Side-chain replacements in a nanobody designed against a DUF2786 protein

The starting design was a 122-residue nanobody (VHH) that had no reliably predicted position on its target, a DUF2786 domain-containing protein from unclassified Bacteroidota. All structures and effects on binding described here were computed, not measured.

Target sequence: MSFSSPTPDLDKIRETLKKLAVLAKRGEENERQTALGLLQRILQKYNLSISDLKDTDLKEREFNFTSRDNLTILSQCIWSLNPDAQVSFDLGKNKVYVKLKSSEYIEIIEKFLYYYPLYEKEKMKLMLAFICKHGLTTITSDKCDNKENNMSNEEVKQVVLMMSGMEKGSFSTTRKMIERGKK

Starting nanobody: QVQLVESGGGSAQPGGSLRLSCAVSGSGLNLRYMGWFRQAPGKQRELVARITVGSGDTNYADSVKGRFTISRDNGWNTVYLQSNSLKPEDSAVYYCNVERYDPLGQEDLDYWGQGTQVTVSS

Predicted complex (target, then binder):
Amino acid sequence: MSFSSPTPDLDKIRETLKKLAVLAKRGEENERQTALGLLQRILQKYNLSISDLKDTDLKEREFNFTSRDNLTILSQCIWSLNPDAQVSFDLGKNKVYVKLKSSEYIEIIEKFLYYYPLYEKEKMKLMLAFICKHGLTTITSDKCDNKENNMSNEEVKQVVLMMSGMEKGSFSTTRKMIERGKK
Amino acid sequence: QVQLVESGGGSAQPGGSLRLSCAVSGSGLNLRYMGWFRQAPGKQRELVARITVGSGDTNYADSVKGRFTISRDNGWNTVYLQSNSLKPEDSAVYYCNVERYDPLGQEDLDYWGQGTQVTVSS
Repeated sequence: MSFSSPTPDLDKIRETLKKLAVLAKRGEENERQTALGLLQRILQKYNLSISDLKDTDLKEREFNFTSRDNLTILSQCIWSLNPDAQVSFDLGKNKVYVKLKSSEYIEIIEKFLYYYPLYEKEKMKLMLAFICKHGLTTITSDKCDNKENNMSNEEVKQVVLMMSGMEKGSFSTTRKMIERGKK
Repeated sequence: QVQLVESGGGSAQPGGSLRLSCAVSGSGLNLRYMGWFRQAPGKQRELVARITVGSGDTNYADSVKGRFTISRDNGWNTVYLQSNSLKPEDSAVYYCNVERYDPLGQEDLDYWGQGTQVTVSS
């Protein structure tokens, strides 16, 4: 059976936590100790408490962000789960507040951890494509040709494709006119 | 669509109190601040009090510090201004304000109520 999605199945995580909680309370001693250890690691990974296992109550959850891109992708992860979610932004403290069940909170964390690195890779390719398209550095032709970028051939093809979709601007200055008038 | 419904304005004696309320409704609210501004005749609209919706952090104009208290309900649907020790210079039209934040930058960011008159007579 082929694996088609890296996104965690929220229902499976919740069921695993429930089974571990039962084993931690009622299993034989060795099984209880193993279950407690696994339960504690999962709760720490998602910054949860044992009370979150009920998943019936909305709790105010807090996210930190480090950039506008970080904030934007996080907010879209939230609203992809619940389009009606009421979200509060504190840009002065770099925090986002939203009321979520523990299952929703876990899914948002996993979505963000999956998608944000993908976004960062695409952003870097776009930046390179823009620089190369507009000739913003005259000594980087090797970077545009992937001689110094250590990019795969597939990544180079993607950058070239991005460049082909861009419109070329027509910037000029007095210095450009003087230099080009002789040659 | 965001809608703001203000209440609690009216007349008071100097040293009296009023409690202003603003009910906020709408789908998919992207909240940053809720707050109160006021405008006296011939003057510019000025901030009175503002609350950061999620954290509960507050900010007050110097002229009302210690006399006015802003708060909101746990559901983030209503903002209150408890206005104590009222002075004649507090007389103004008070406006509820909600500031939203759109991470994609595609929506209007500020919404205003119609205003409610507060009058403090001598």

Residues were numbered sequentially along each chain, without an antibody scheme. Each mutant was made from the best nanobody so far, called the incumbent.

Relative to the incumbent, Ser55 to Ile with Asp57 to Gly was predicted to bind worse. These replacements removed a hydroxyl and a negative charge from CDR2, the second binding loop. Neither design could be placed with confidence, so no contact explained the decline.

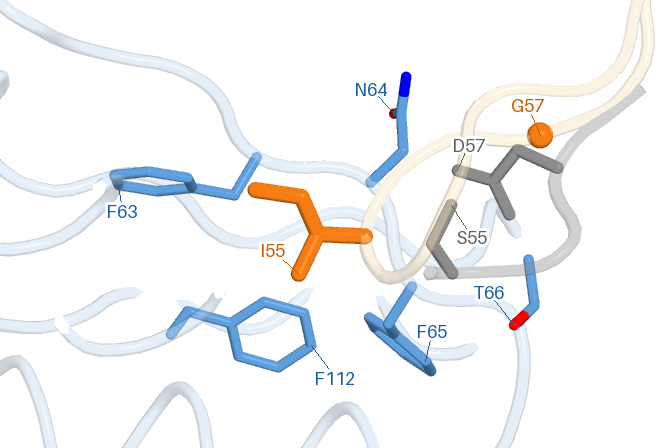
Ser55 to Ile and Asp57 to Gly, with the old binder laid onto the new pose, showing old side chains in gray, new in orange, and target Phe63, Asn64, Phe65, Thr66 and Phe112 in blue. Throughout, dashed lines are the polar contacts of just the one model drawn; some don't hold up in repeat predictions, and the text doesn't count them.

For Thr52 to Ser, also in CDR2, the prediction was weakened binding. Serine kept the hydroxyl and gave up a methyl group, and the pose remained uncertain.

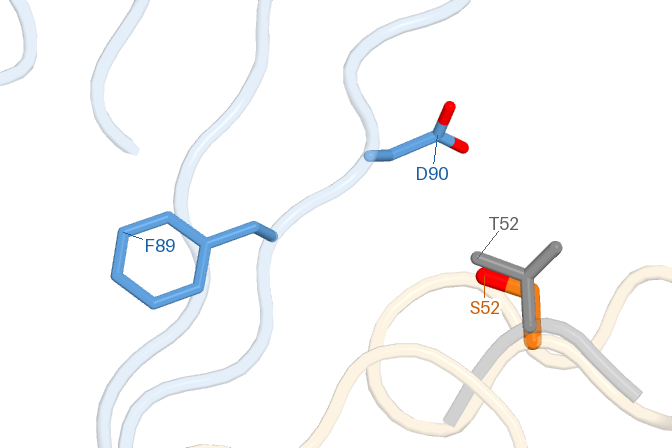
Thr52 to Ser beside target Phe89 and Asp90.

Gly54 to Phe made the nanobody a looser binder in the prediction. A bulky ring replaced a flexible CDR2 glycine, but there was no dependable interface from which to read a cause.

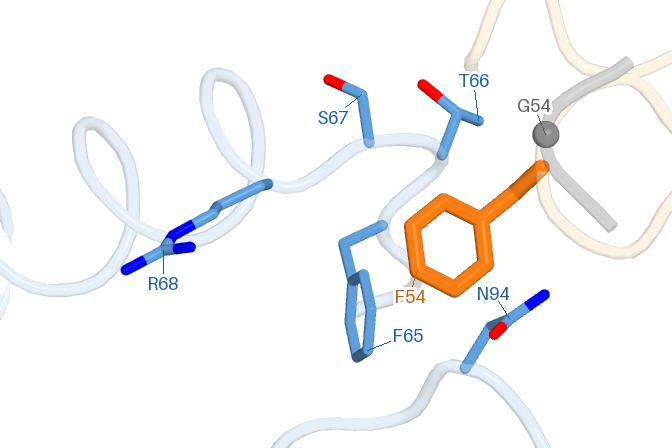
Gly54 to Phe near target Phe65, Thr66, Ser67, Arg68 and Asn94, with the old binder laid onto the new pose.

Leu31 to Ile in CDR1, with Ser55 to Asp in CDR2, was expected to bind worse than the incumbent. Shifting a side-chain branch and adding a charge left the placement unresolved, and the starting design was retained.

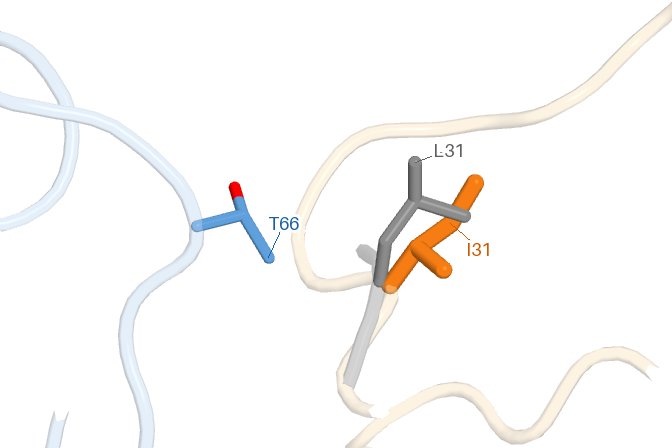
Leu31 to Ile near target Thr66, with the old binder laid onto the new pose.

For Thr52 to Ile, computed binding improved greatly, and this mutant became the incumbent. A well-defined pose emerged, with Ile52 resting against Asp90 on a target strand. Isoleucine is branched like threonine but larger and nonpolar. Since the smaller serine had fared worse, the position appeared to favor hydrophobic bulk.

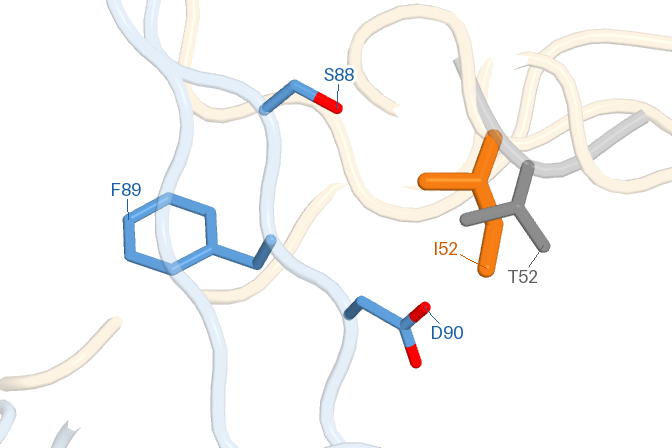
Thr52 to Ile beside target Ser88, Phe89 and Asp90.

Ser55 to Ile, this time alone, was predicted to make a far looser binder. Ser55 had lain against target Tyr97, and the mutant no longer had a clear pose. The space beside that ring may have suited only a small side chain.

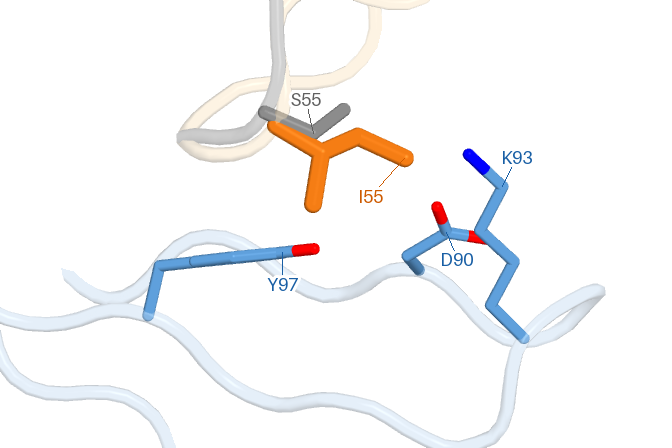
Ser55 to Ile, laid onto the earlier design's pose, with target Asp90, Lys93 and Tyr97.

Relative to the incumbent, Gly28 to Ile in CDR1 was modelled as binding far worse. The glycine backbone had hydrogen-bonded to target Gln86 and to the backbone of target Asp84, whereas the mutant could not be placed reliably. Isoleucine may have prevented the close approach or loop shape that glycine allowed.

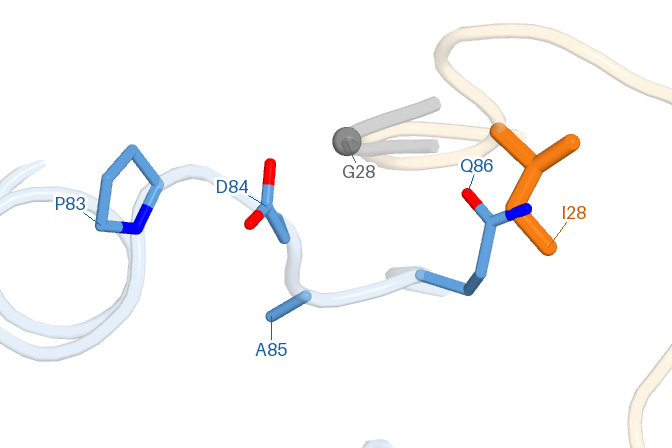
Gly28 to Ile, laid onto the earlier design's pose, with target Pro83, Asp84, Ala85 and Gln86.

For Leu31 to Tyr with Ser55 to Asp, predicted binding was greatly weakened. Leu31 had formed backbone-to-backbone hydrogen bonds with target Val87 and Phe89, as paired strands do, and Ser55 had touched target Tyr97. The mutant's pose was uncertain. Tyrosine might have disturbed the pairing, or aspartate might have been repelled by target Asp90, but the effects were not separated.

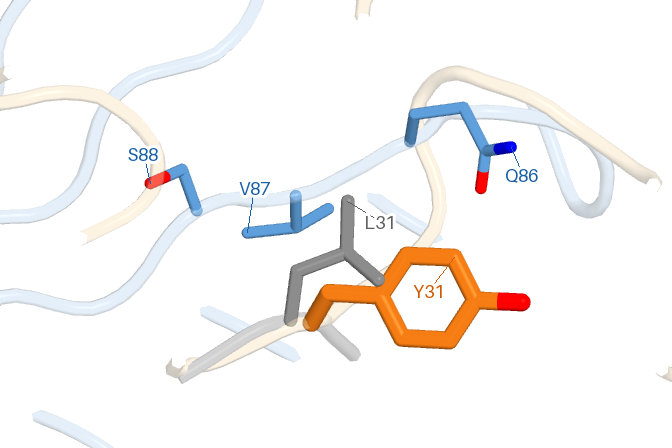
Leu31 to Tyr, laid onto the earlier design's pose, with target Gln86, Val87 and Ser88.

Asn30 to Asp in CDR1, with Pro103 to Asp in CDR3, gave a much looser predicted binder with no settled placement. Asn30 had contacted target Trp79 and Phe89. Pro103 had nestled against those rings and target Thr72 and Ser75, while its backbone hydrogen-bonded to target Arg68 and Thr72. Burying carboxylates on this aromatic patch was probably costly, although either replacement could have been responsible.

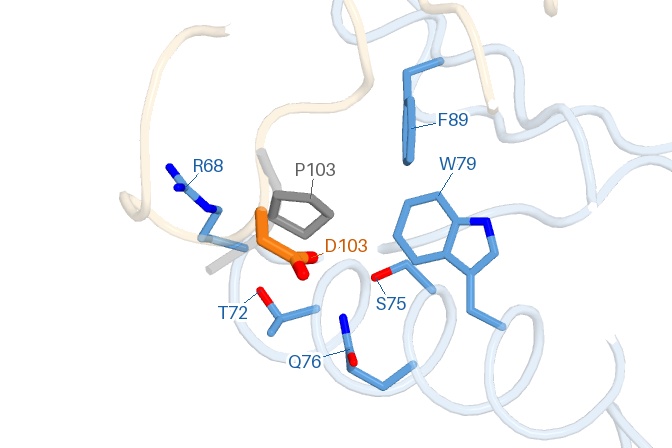
Pro103 to Asp, laid onto the earlier design's pose, with target Arg68, Thr72, Ser75, Trp79 and Phe89.

Compared with the incumbent, Gly54 to Leu with Tyr101 to Trp was expected to bind far worse. The Gly54 backbone had hydrogen-bonded to target Ser88. Tyr101, in CDR3, had sat among target Arg68, Leu71, Phe89 and Leu91, with a hydrogen bond to the arginine. Both replacements added bulk, so crowding at either site could have explained why the pose became unreliable.

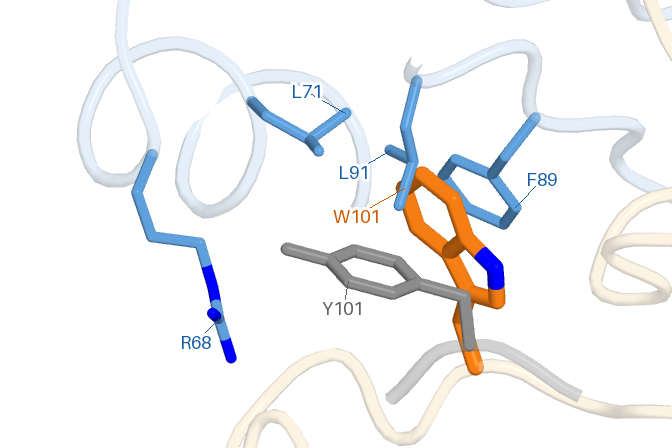
Tyr101 to Trp, laid onto the earlier design's pose, with target Arg68, Leu71, Phe89 and Leu91.

For Leu31 to Ile with Tyr101 to Phe, computed binding was essentially unchanged, and the incumbent stayed. Ile31 preserved the backbone pairing with target Val87 and Phe89. Phe101 kept the tyrosine's packing partners but lacked its hydrogen bond to target Arg68, and the bond from binder Gly28 to target Gln86 also disappeared. The ring at 101 thus seemed to matter more than its hydroxyl.

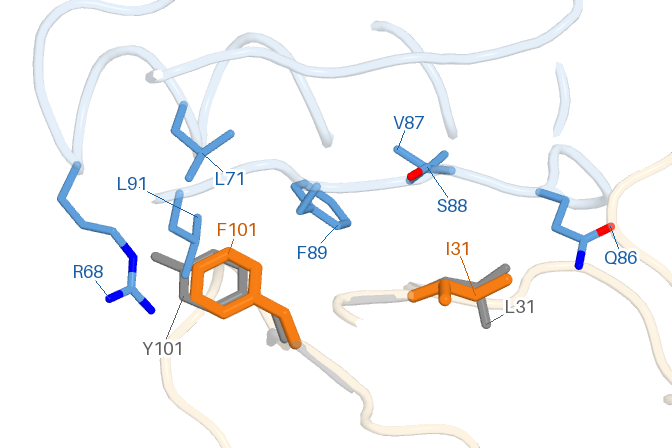
Tyr101 to Phe and Leu31 to Ile with target Arg68, Leu71, Val87, Phe89 and Leu91.

Leu31 to Ser with Arg32 to Asn, both in CDR1, was predicted to make a tighter binder, and both replacements were carried forward. Ser31 retained the strand pairing, which uses only backbone atoms. Arg32 had simply leaned on target Leu91, whereas Asn32 also hydrogen-bonded to its backbone. Elsewhere, binder Ile52 reached target Tyr97 and the backbone of binder Trp76 bonded to target Gln86, while binder Gly26 and Ser27 lost their bonds to target Gln86 and Asp84, respectively. The short amide may have fitted better than arginine, but neither replacement was tested alone.

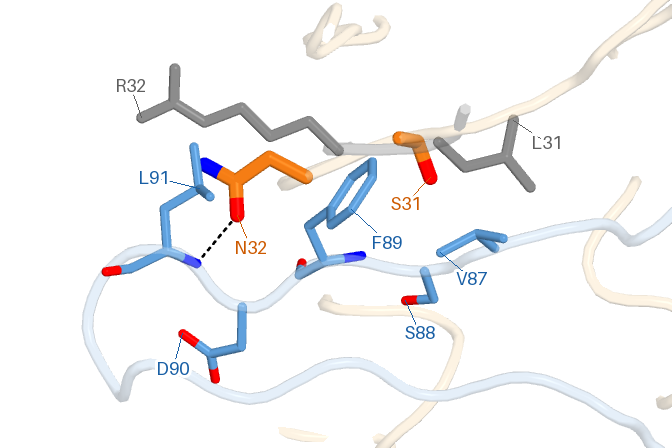
Leu31 to Ser and Arg32 to Asn along target Val87 through Leu91.

Relative to the new incumbent, Gly105 to Phe was expected to bind about the same and was not adopted. Neither residue at this CDR3 position made a consistent contact with the target, which probably explained the tolerance.

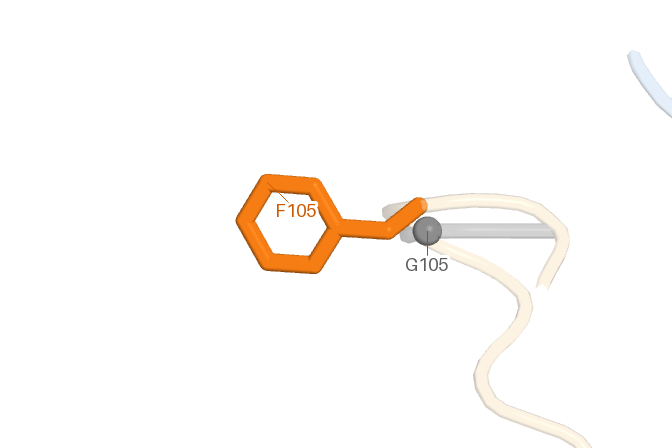
Gly105 to Phe, with no target residue close enough to be drawn.

For Leu29 to Ile in CDR1 with Val53 to His in CDR2, modelled binding weakened. Leu29 had only grazed target Ala85, Gln86 and Val87, and Ile29 grazed the latter two. Position 53 brushed target Ser88 in both designs. Binder Ile52 lost target Tyr97, although binder Ser55 gained a hydrogen bond to target Asp90 and binder Asp57 met target Lys93. These mixed changes did not clearly explain the result.

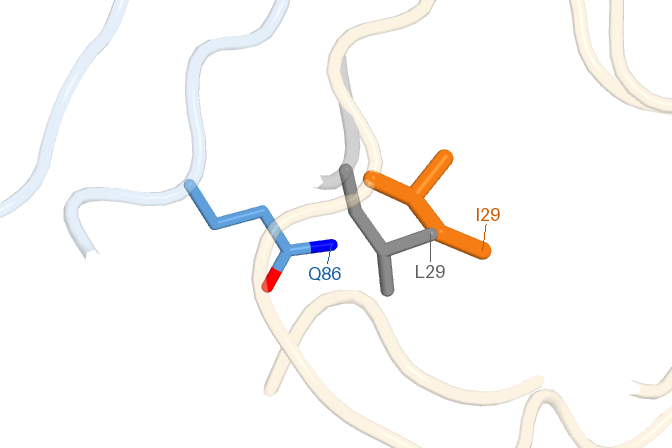
Leu29 to Ile near target Gln86.

Asn32 to Phe made the nanobody a looser binder in the prediction. The ring still touched target Leu91 but could not hydrogen-bond to its backbone, and binder Ile52 again parted from target Tyr97. A compact polar side chain appeared to serve better here than added hydrophobic surface.

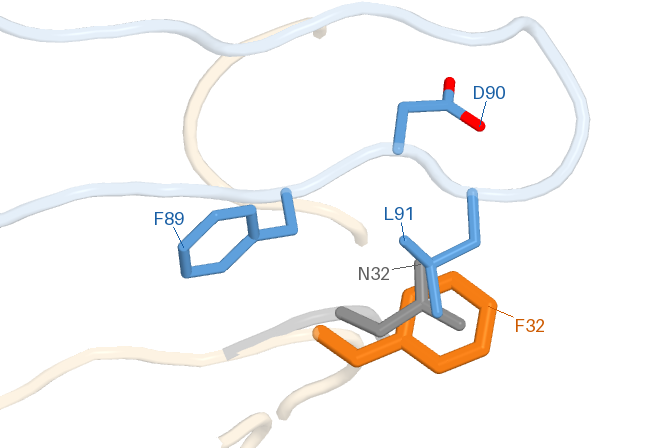
Asn32 to Phe beside target Phe89, Asp90 and Leu91.

Relative to the incumbent, Asn30 to Leu with Gly105 to Phe was predicted to bind better, and both were kept. Asn30 had touched target Val87 and Phe89, and Leu30 additionally reached Leu71 and Trp79 on the target helix. Phe105 again found no steady partner and had been neutral alone, so the gain probably came from leucine filling this hydrophobic patch. Binder Asp108 gained a salt bridge to target Arg68, binder Asn77 met target Gln86, and binder Asn32 shifted its packing from target Leu91 to Phe89. The links from binder Ile52 to target Tyr97 and from binder Trp76 to target Gln86 were lost.

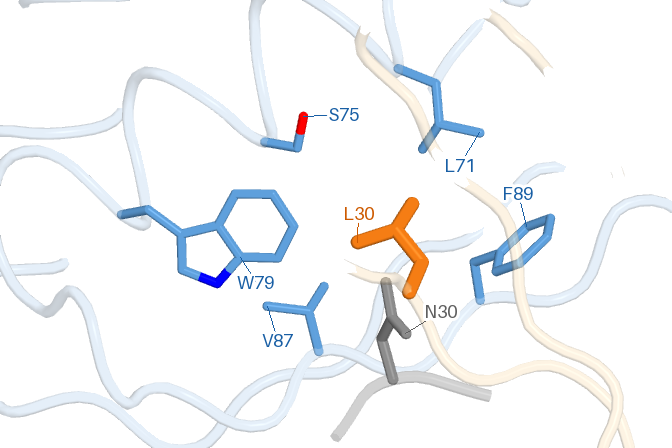
Asn30 to Leu among target Leu71, Ser75, Trp79, Val87 and Phe89.

This mutant was the best design overall, with a confidently modelled interface and far better predicted binding than the start. It carried Asn30 to Leu, Leu31 to Ser, Arg32 to Asn, Thr52 to Ile and Gly105 to Phe.

Final nanobody: QVQLVESGGGSAQPGGSLRLSCAVSGSGLLSNYMGWFRQAPGKQRELVARIIVGSGDTNYADSVKGRFTISRDNGWNTVYLQSNSLKPEDSAVYYCNVERYDPLFQEDLDYWGQGTQVTVSS

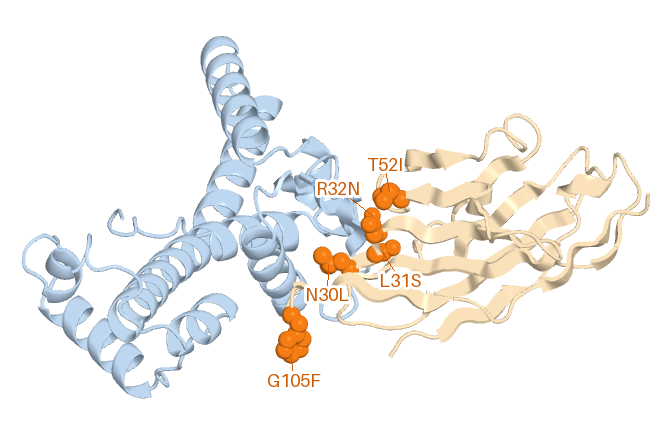
The whole final complex, with the target pale blue, the binder pale orange and side chains that differ from the start as orange spheres.

Overall, the predictions favored a binder that paired its backbone with the target strand at Val87 and Phe89 and covered the hydrophobic surface between that strand and the helix. In CDR1 this meant leucine at 30, a compact polar residue at 32, and a residue at 31 that preserved the pairing, as serine, leucine and isoleucine did. In CDR2 they favored glycine at 54, serine at 55 against target Tyr97, and isoleucine at 52, which first established the pose although it was not among the final contacts. In CDR3 they favored tyrosine or phenylalanine at 101 and proline at 103 against target Trp79.

Around this core, binder Asp57 and Asp108 formed salt bridges with target Lys93 and Arg68, respectively, the former despite the nearby like charge of target Asp90. Binder Gln106 hydrogen-bonded to target Asp69 and Thr72, and framework Trp76 lay across target Glu60, Ser88 and Tyr97 through Lys99. The predictions disfavored isoleucine at binder positions 28 and 55, phenylalanine at 32 and 54, and serine at 52. With less certainty, because they were tried only in pairs of replacements, they also argued against aspartate at 30, 55 or 103, tyrosine at 31, leucine at 54 and tryptophan at 101.